# Fitting two helices to a mixed surface on a UPF0301 protein

A surface that mixes greasy and charged groups poses a chemical problem: a binder must cover the former without stranding the latter away from water or an opposite charge. This site, on the UPF0301 protein AB433_02970 from Sphingomonadales, sets methionines and phenylalanines on its strands among loops rich in acidic and polar residues.

Target sequence: MSEGEYLKGRILLAMPGMGDPNFDHAVIPIFMHDANGAFGVGVGALREGITLHRILEELDIEPGQAPDCEVHHGGPVEPGRGFVLHGTDYEDDSTMPGGPLGALSSSVAILRAIAEGKGPRQWLIALGYAGWGEGQLDEEMHRHGWYAADGKPELLFETAWHDRWAATWAAEGVDPALLVGQTGTA

Starting design, a 70-residue minibinder: MTLKEVRKKMIKAEDEMDEAKEEYEKKKKENPDDEELLKKAKKEFHRRHRAAGKIFRYYFPIFMKLLDKQ

A model of the two together, with the target as the first chain:
């Protein structure tokens, strides 16, 4: 019996005492959540040893105007699949809207556009994603593994990855250290 | 189906999920003390949201495979 709020458009923050090393200090924009599962792309950690120019080289795309920026660790599922989280000023056939999160694309076309100086003004790139099966995210929320924050584009595009966890807590007006010591209330 | 057609189906499903949520939130705001109306509205919200979610999930793996073929 799910009475829970669906979290599309929110940003999940890993609680400080979560214990899963794959999600320590995780920051996960959620792009889909319904009764059958959820989908999100992590932005709180980097993929070691991989930058955008490396990805472009593997795709035979000249770097052009694309910066050689770091690539986020989007999650453990399909770790070779690329995603670009971006503003709404770009669209192609791969683009899915994300509401307050902007949009999500997974195409070679957006990478070419960025290289040619025709991409969205604000964007970040990730490899892999996080997926939850039926009821799984709801159960993890019940266990207090995650906090759901409001989605805000500045937390994605104007905040460095290593600051995002703390900045998102601050935007909520919540000190996560105080939550770790709490017991449930009615 | 083409990538564009699959994307259109998925976006339509997301729009329906969003609309179902918006209509429920509107009823909550306009009728905060009408427990029977809100119980019925919550049930309708979950029915609509679940139905649209099934459509989205049907197309999601197809979409992902079509992206691999760009």
């Amino acid at each position: 019996m799910s009475e829970g709020e669906y979290l599309k458009g929110r940003i999940l923050l890993a609680m400080p005492g979560m214990g899963d090393p794959n999600f320590d200090h995780a920051v996960i924009p959620i792009f889909m959540h319904d009764a059958n599962g959820a989908f999100g792309v992590g932005v709180g950690a980097l993929r070691e040893g991989i930058t955008l120019h490396r990805i472009l080289e593997e795709l035979d795309i000249e770097p052009g105007q694309a910066p050689d920026c770091e690539v986020h660790h989007g999650g453990p599922v399909e770790p070779g699949r690329g995603f670009v989280l971006h503003g709404t000023d770009y669209e192609d056939d791969s683009t899915m809207p994300g509401g307050p999160l902007g949009a999500l694309s997974s195409s070679v076309a957006i990478l070419r556009a960025i290289a040619e100086g025709k991409g969205p003004r604000q964007w970040l790139i990730a490899l892999g994603y996080a997926g939850w099966g039926e009821g799984q995210l709801d159960e993890e929320m019940h266990r207090h593994g995650w906090y759901a924050a409001d989605g805000k584009p500045e937390l994605l595009f104007e905040t460095a990855w290593h600051d995002r966890w703390a900045a998102t807590w601050a935007a909520e007006g919540v000190d996560p250290a105080l939550l770790v010591g709490q017991t449930g209330t009615a | 189906m083409t990538l564009k057609e699959v994307r259109k189906k998925m976006i339509k499903a997301e729009d329906e999920m969003d609309e179902a949520k918006e209509e429920y939130e509107k009823k909550k705001k306009e009728n905060p003390d009408d427990e029977e109306l809100l119980k019925k509205a919550k049930k309708e919200f979950h029915r609509r949201h679940r139905a649209a979610g099934k459509i989205f999930r049907y197309y999601f793996p197809i979409f992902m495979k079509l992206l691999d073929k760009q």

Structures and outcomes alike are computed, not measured, so every effect on binding is a judgment about a predicted interface. Each candidate carries two swaps in the binder and is compared with the parent, the best design so far. Its swaps are kept only if it ranks better. Residues belong to the binder unless marked as the target's.

## The strand face and its neighbors

Problem 1. I11 rests on target M96 and P97. R57 forms a salt bridge with target D34, touches target N36 and hydrogen bonds to the backbone of target G37. What do I11F and R57I do?

Solution. The candidate ranks worse and has no reliable placement on the target. Isoleucine cannot make arginine's polar bonds, and phenylalanine may be too bulky at 11.

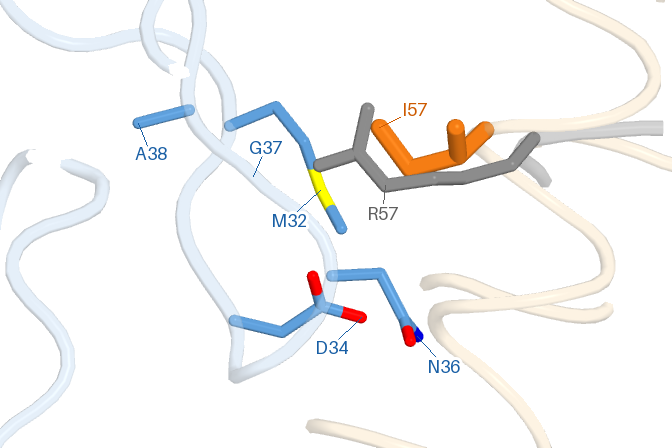
R57I near target D34, N36 and G37, with the old side chain gray, the new one orange and target residues blue. Dashes in these pictures mark polar contacts in a single prediction; the text goes by what most predictions agree on, which may be fewer bonds.

Problem 2. K54 grazes target D34 and N36, while F63 lies against target S94 and M96. How do K54Y and F63V fare?

Solution. They are predicted to destabilize the complex, leaving its geometry uncertain. Valine probably falls short of the methionine, and tyrosine removes a positive charge near an aspartate.

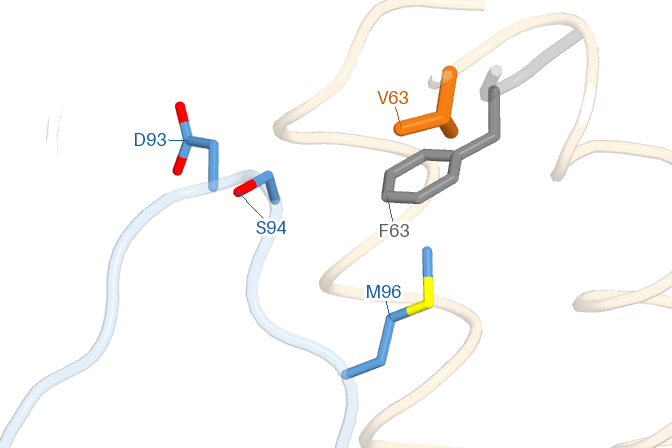
F63V beside target D93, S94 and M96.

Problem 3. H49 contacts target Y6 and D34, and D68 pairs with target R81. What follows from H49Y and D68Q?

Solution. The design ranks worse, with no dependable pose. Neutral glutamine gives up a salt bridge, and tyrosine may not fit histidine's space.

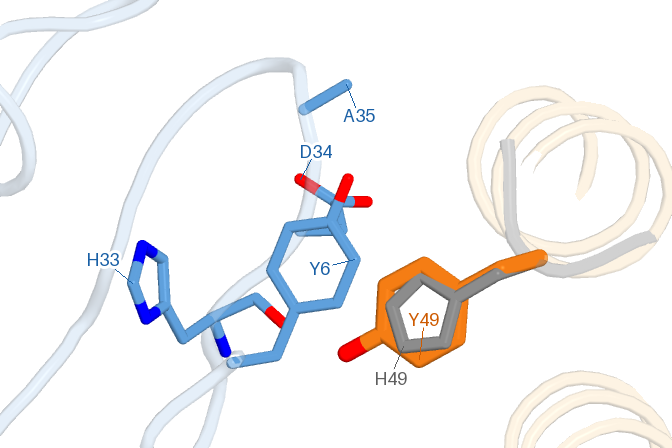
H49Y laid onto the parent's pose, near target Y6 and D34.

Problem 4. G53 only brushes target D34 and N36, close to where R57 makes its salt bridge. What happens with G53Y and R57Y?

Solution. A less stable complex is predicted, and no clear arrangement emerges. A ring in place of glycine could hold the helix off the target, while the other tyrosine lacks arginine's charge.

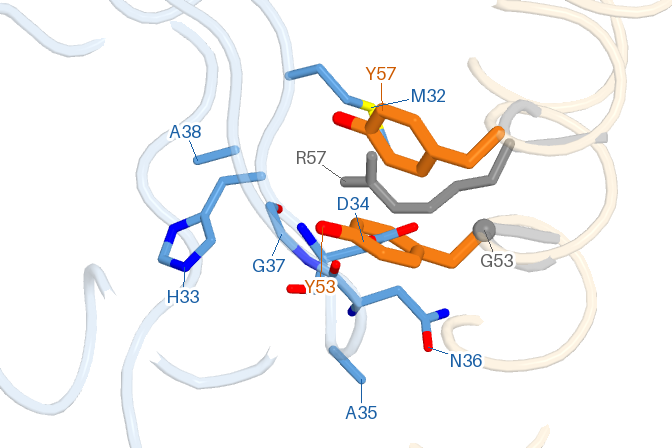
G53Y and R57Y laid onto the parent's pose, along target M32 to A38.

Problem 5. H49 meets target Y6 and D34, and F56 covers target M32. What is the effect of H49S and F56Q?

Solution. This pair ranks worse and cannot be placed with confidence. Both rings give way to smaller polar groups, which likely leaves the target's tyrosine and methionine less well covered.

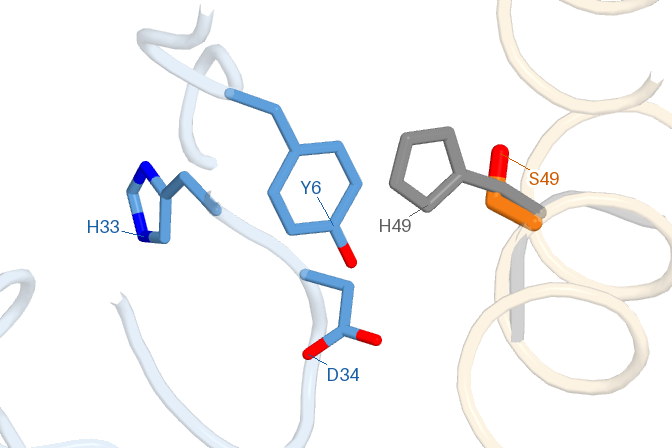
H49S laid onto the parent's pose, near target Y6, H33 and D34.

## The helix ends and the target's 81–107 region

Problem 6. L67 leans on target S94 and S106, whereas the terminal Q70 has no lasting contact. How do L67M and Q70M compare with the parent?

Solution. They rank worse, and the binder's position becomes doubtful. The contacts offer little explanation, though flexible methionine may fit less snugly than leucine.

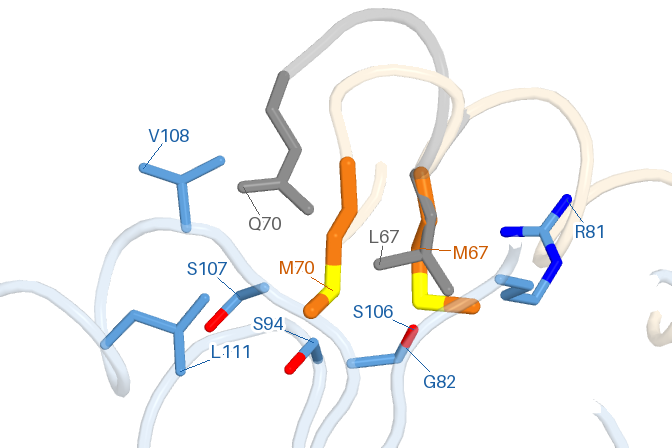
L67M and Q70M laid onto the parent's pose, near target R81, S94 and S106.

Problem 7. L3 touches target D93, and L67 touches target S94 and S106. What comes of L3R and L67Q?

Solution. Destabilization is predicted, without a trustworthy pose. Arginine could in principle pair with the aspartate, but any such gain may be outweighed by losing the leucines' packing.

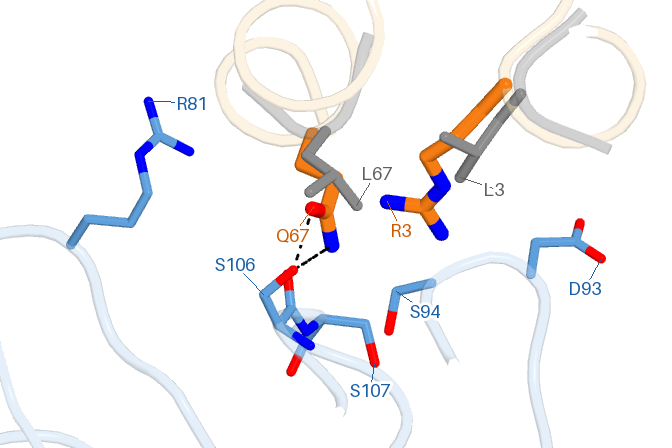
L3R and L67Q near target D93, S94 and S106.

Problem 8. K4 sits against target D93. R7 also touches it, forms a salt bridge with target E91 and hydrogen bonds to the backbone of target T95. What do K4H and R7H change?

Solution. The candidate ranks worse and finds no settled position. Histidine is shorter and mostly neutral, so it probably complements this acidic loop poorly.

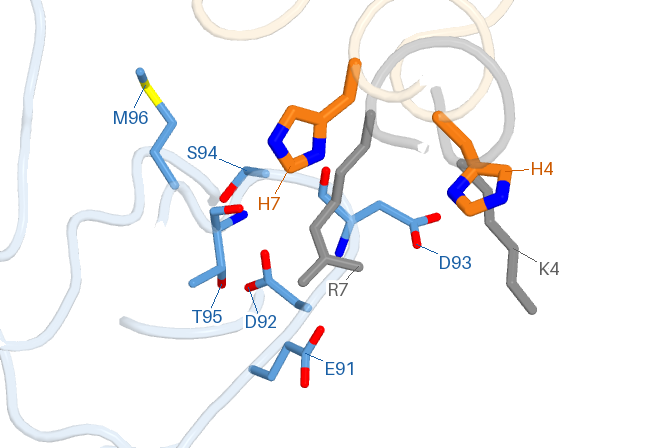
K4H and R7H beside target E91, D93 and T95.

Problem 9. F45 lies against target Y6, and M64 against target R81. What results from F45S and M64F?

Solution. Together they are predicted to destabilize the complex, whose structure is left unclear. Serine gives up contact between aromatic rings, a plausible cost, but the two swaps cannot be judged separately here.

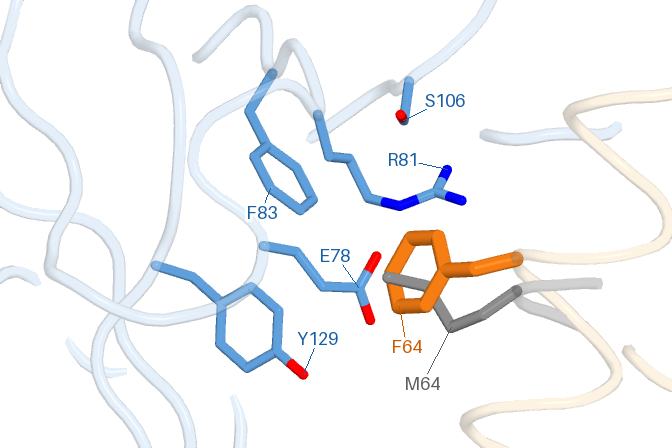
M64F near target R81, F83 and Y129.

Problem 10. R7 engages target E91, D93 and T95, while F56 rests on target M32. Where do R7Y and F56M rank?

Solution. They rank worse, with no credible docking. As with histidine, position 7 loses its charge pairing, and methionine at 56 may offer less surface than a ring.

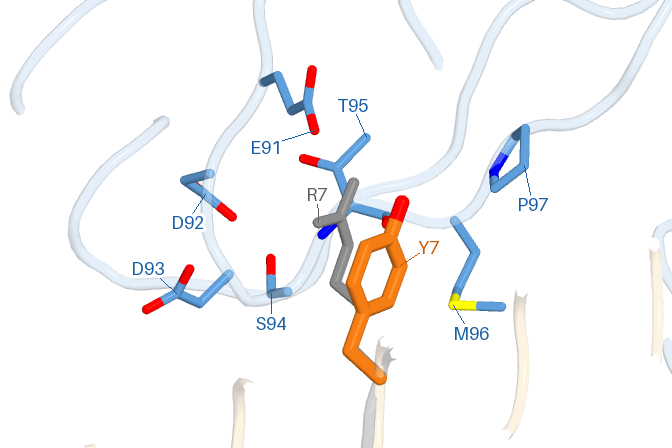
R7Y laid onto the parent's pose, along target E91 to P97.

Problem 11. E14 forms a salt bridge with target K8, and M64 contacts target R81. What do E14Q and M64F do together?

Solution. The candidate ranks far better and becomes the parent. F64 keeps the contact with target R81 and adds target F83, while Q14 only skims target K8, F31, M96 and P97. Aromatic packing may help, as may removing a charge beside nonpolar residues. Since M64F also appeared in a losing pair with F45S, its partner swap matters, and neither change earns sole credit.

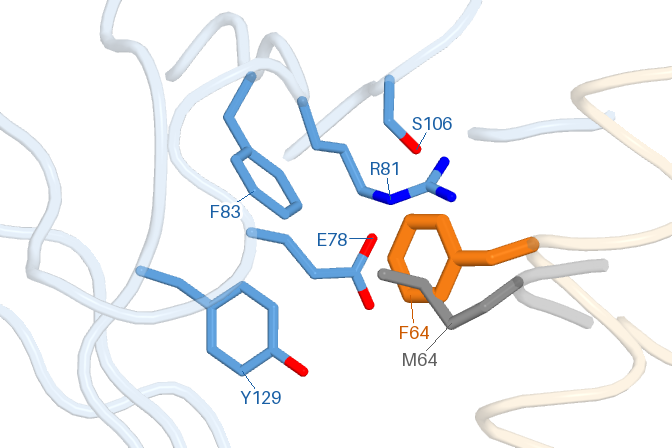
M64F beside target R81, F83 and S106.

## Around the turn at target N36

Problem 12. In this parent, R57 touches target N36 and hydrogen bonds to its backbone, and K4 contacts target D93. How do K4Y and R57E fare?

Solution. They rank far worse, and the pose is no longer reliable. Both remove positive charge near target aspartates, and glutamate may also be repelled by target D34.

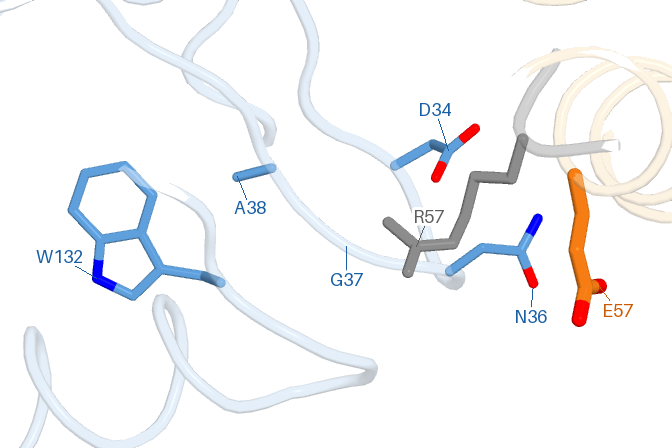
R57E near target D34, N36 and G37.

Problem 13. R57 holds the backbone of target N36, and F63 now rests on target S94. What follows from R57V and F63L?

Solution. The complex is predicted to be strongly destabilized, with no well-defined geometry. Valine's side chain cannot donate a hydrogen bond and suits helices poorly, while leucine may cover less than phenylalanine.

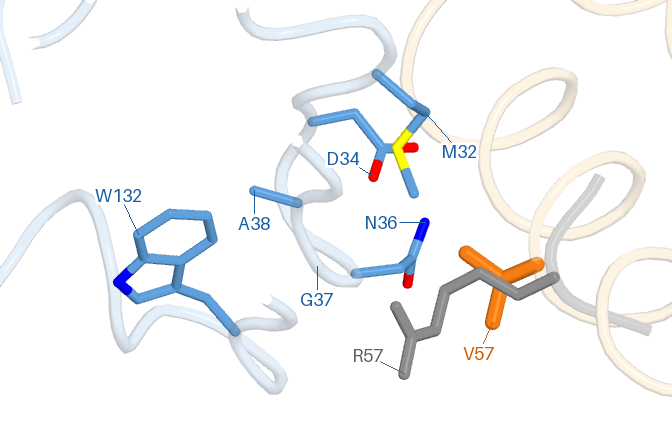
R57V beside target D34, N36 and G37.

Problem 14. L3 touches target D93, and R50 touches target A35. What is the effect of L3E and R50K?

Solution. The design ranks worse. K50 still meets target A35, but E3 brings a negative charge close to target D93. Repulsion there is the likelier cause, although it is not tested alone.

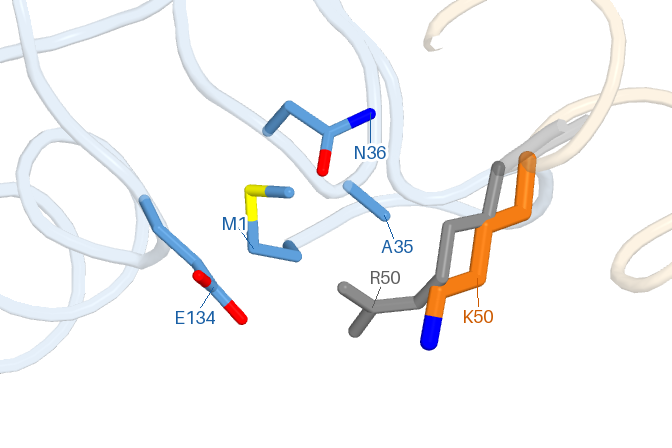
R50K near target A35, N36 and E134.

Problem 15. G53 and K54 both make glancing contact with target D34 and N36, and G53 also with target M32. What happens with G53L and K54I?

Solution. This candidate ranks far worse and lacks a convincing placement. Leucine, like tyrosine earlier, may crowd a spot where the helix passes close to the target, and isoleucine offers nothing to the polar turn.

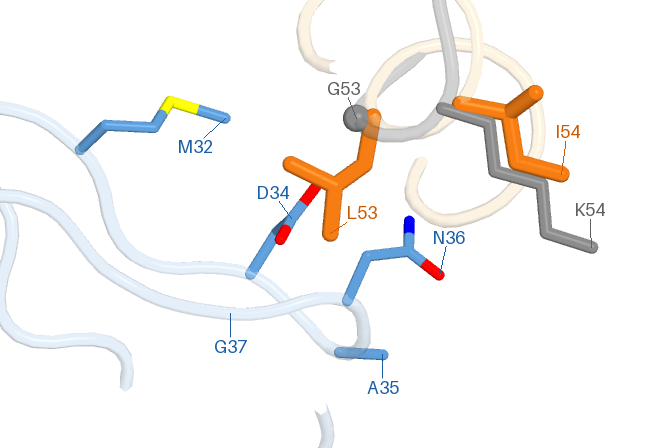
G53L and K54I laid onto the parent's pose, near target M32, D34 and N36.

## The target's N-terminus and the adjoining strands

Problem 16. H46 just reaches target G4 and Y6, and F56 covers target M32. What do H46Y and F56W bring?

Solution. They are predicted to stabilize the complex, and both pass into the new parent. Y46 rests against target Y6 and hydrogen bonds to the backbone of target S2 and G4, while W56 spans target M32 and F39. Elsewhere, Q14 gains contact with target M32 and a hydrogen bond to the backbone of target P97, and M17 reaches target D34. The larger rings seem to fill available space, though their contributions cannot be separated.

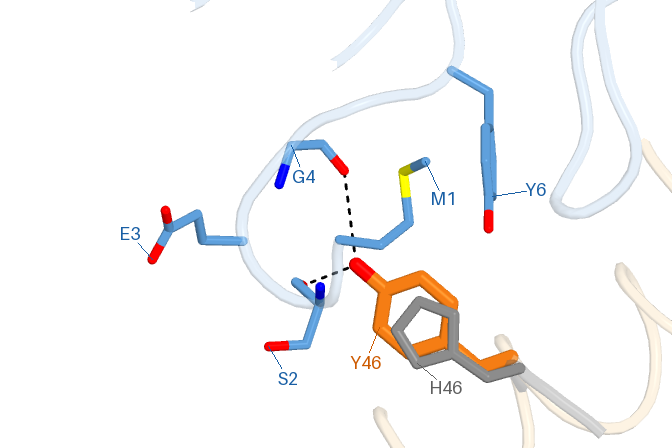
H46Y beside target S2, G4 and Y6.

Problem 17. L3 contacts target D93, and H49 lies against target Y6 and D34. Where do L3T and H49M leave the design?

Solution. It ranks far worse, and its position on the target is uncertain. Histidine's compact polar ring may suit its aromatic and acidic neighbors in a way that methionine, tyrosine and serine do not. Threonine could also weaken the start of the first helix.

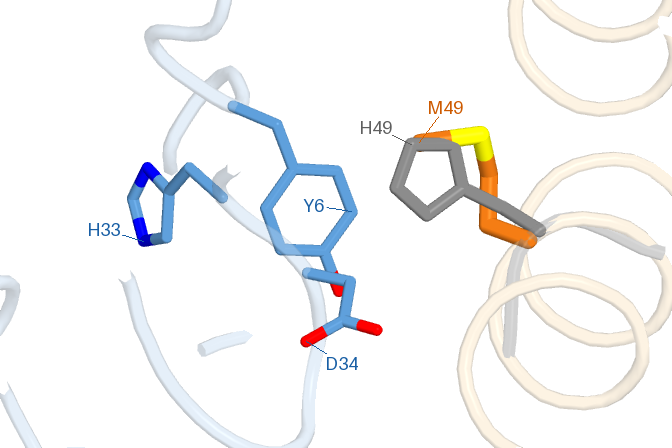
H49M laid onto the parent's pose, near target Y6 and D34.

Problem 18. Y46 hydrogen bonds to the backbone of target S2 and G4. R57 again pairs with target D34 and bonds to the backbone of target N36 and G37. What comes of Y46H and R57N?

Solution. A large loss of stability is predicted, and no firm pose remains. Reverting to histidine removes the tyrosine hydroxyl, and asparagine is uncharged and probably too short to replace arginine.

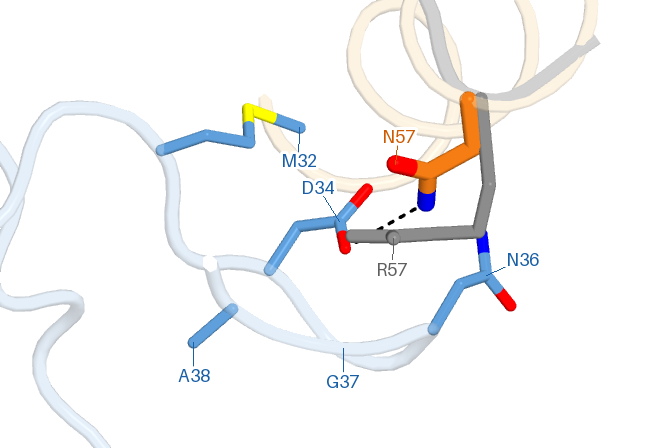
R57N near target D34, N36 and G37.

## The whole interface

The best design is candidate 16, carrying E14Q, H46Y, F56W and M64F. It ranks far better than the start, and its interface is predicted with confidence.

Final sequence: MTLKEVRKKMIKAQDEMDEAKEEYEKKKKENPDDEELLKKAKKEFYRRHRAAGKIWRYYFPIFFKLLDKQ

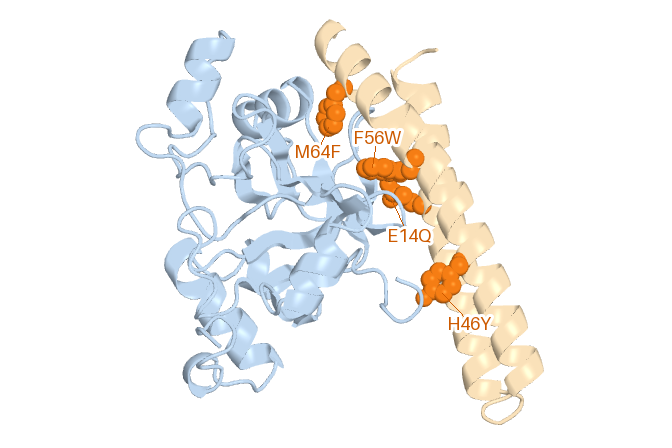
The final complex, with the target pale blue, the binder pale orange and side chains that differ from the start as orange spheres.

Because swaps come in pairs, preferences at single positions are inferences. The predictions favor an aromatic face on the second helix: F45 and Y46 against target Y6, W56 and F60 over target F39, F63 on target M96, and F64 beside target R81 and F83. On the first helix, M10, I11 and M17 cover target M96, P97 and M32, with neutral Q14 bonding to the target backbone.

Around this core, the favored design matches charges: R7 with target E91, R57 with target D34, D18 with target K8, and D68 with target R81. Every candidate that replaces either of those arginines ranks worse, as does each that replaces H49, L3 or L67. The predictions also argue against bulk at G53, smaller side chains at 45, 56 and 63, and negative charge facing target D93 or D34.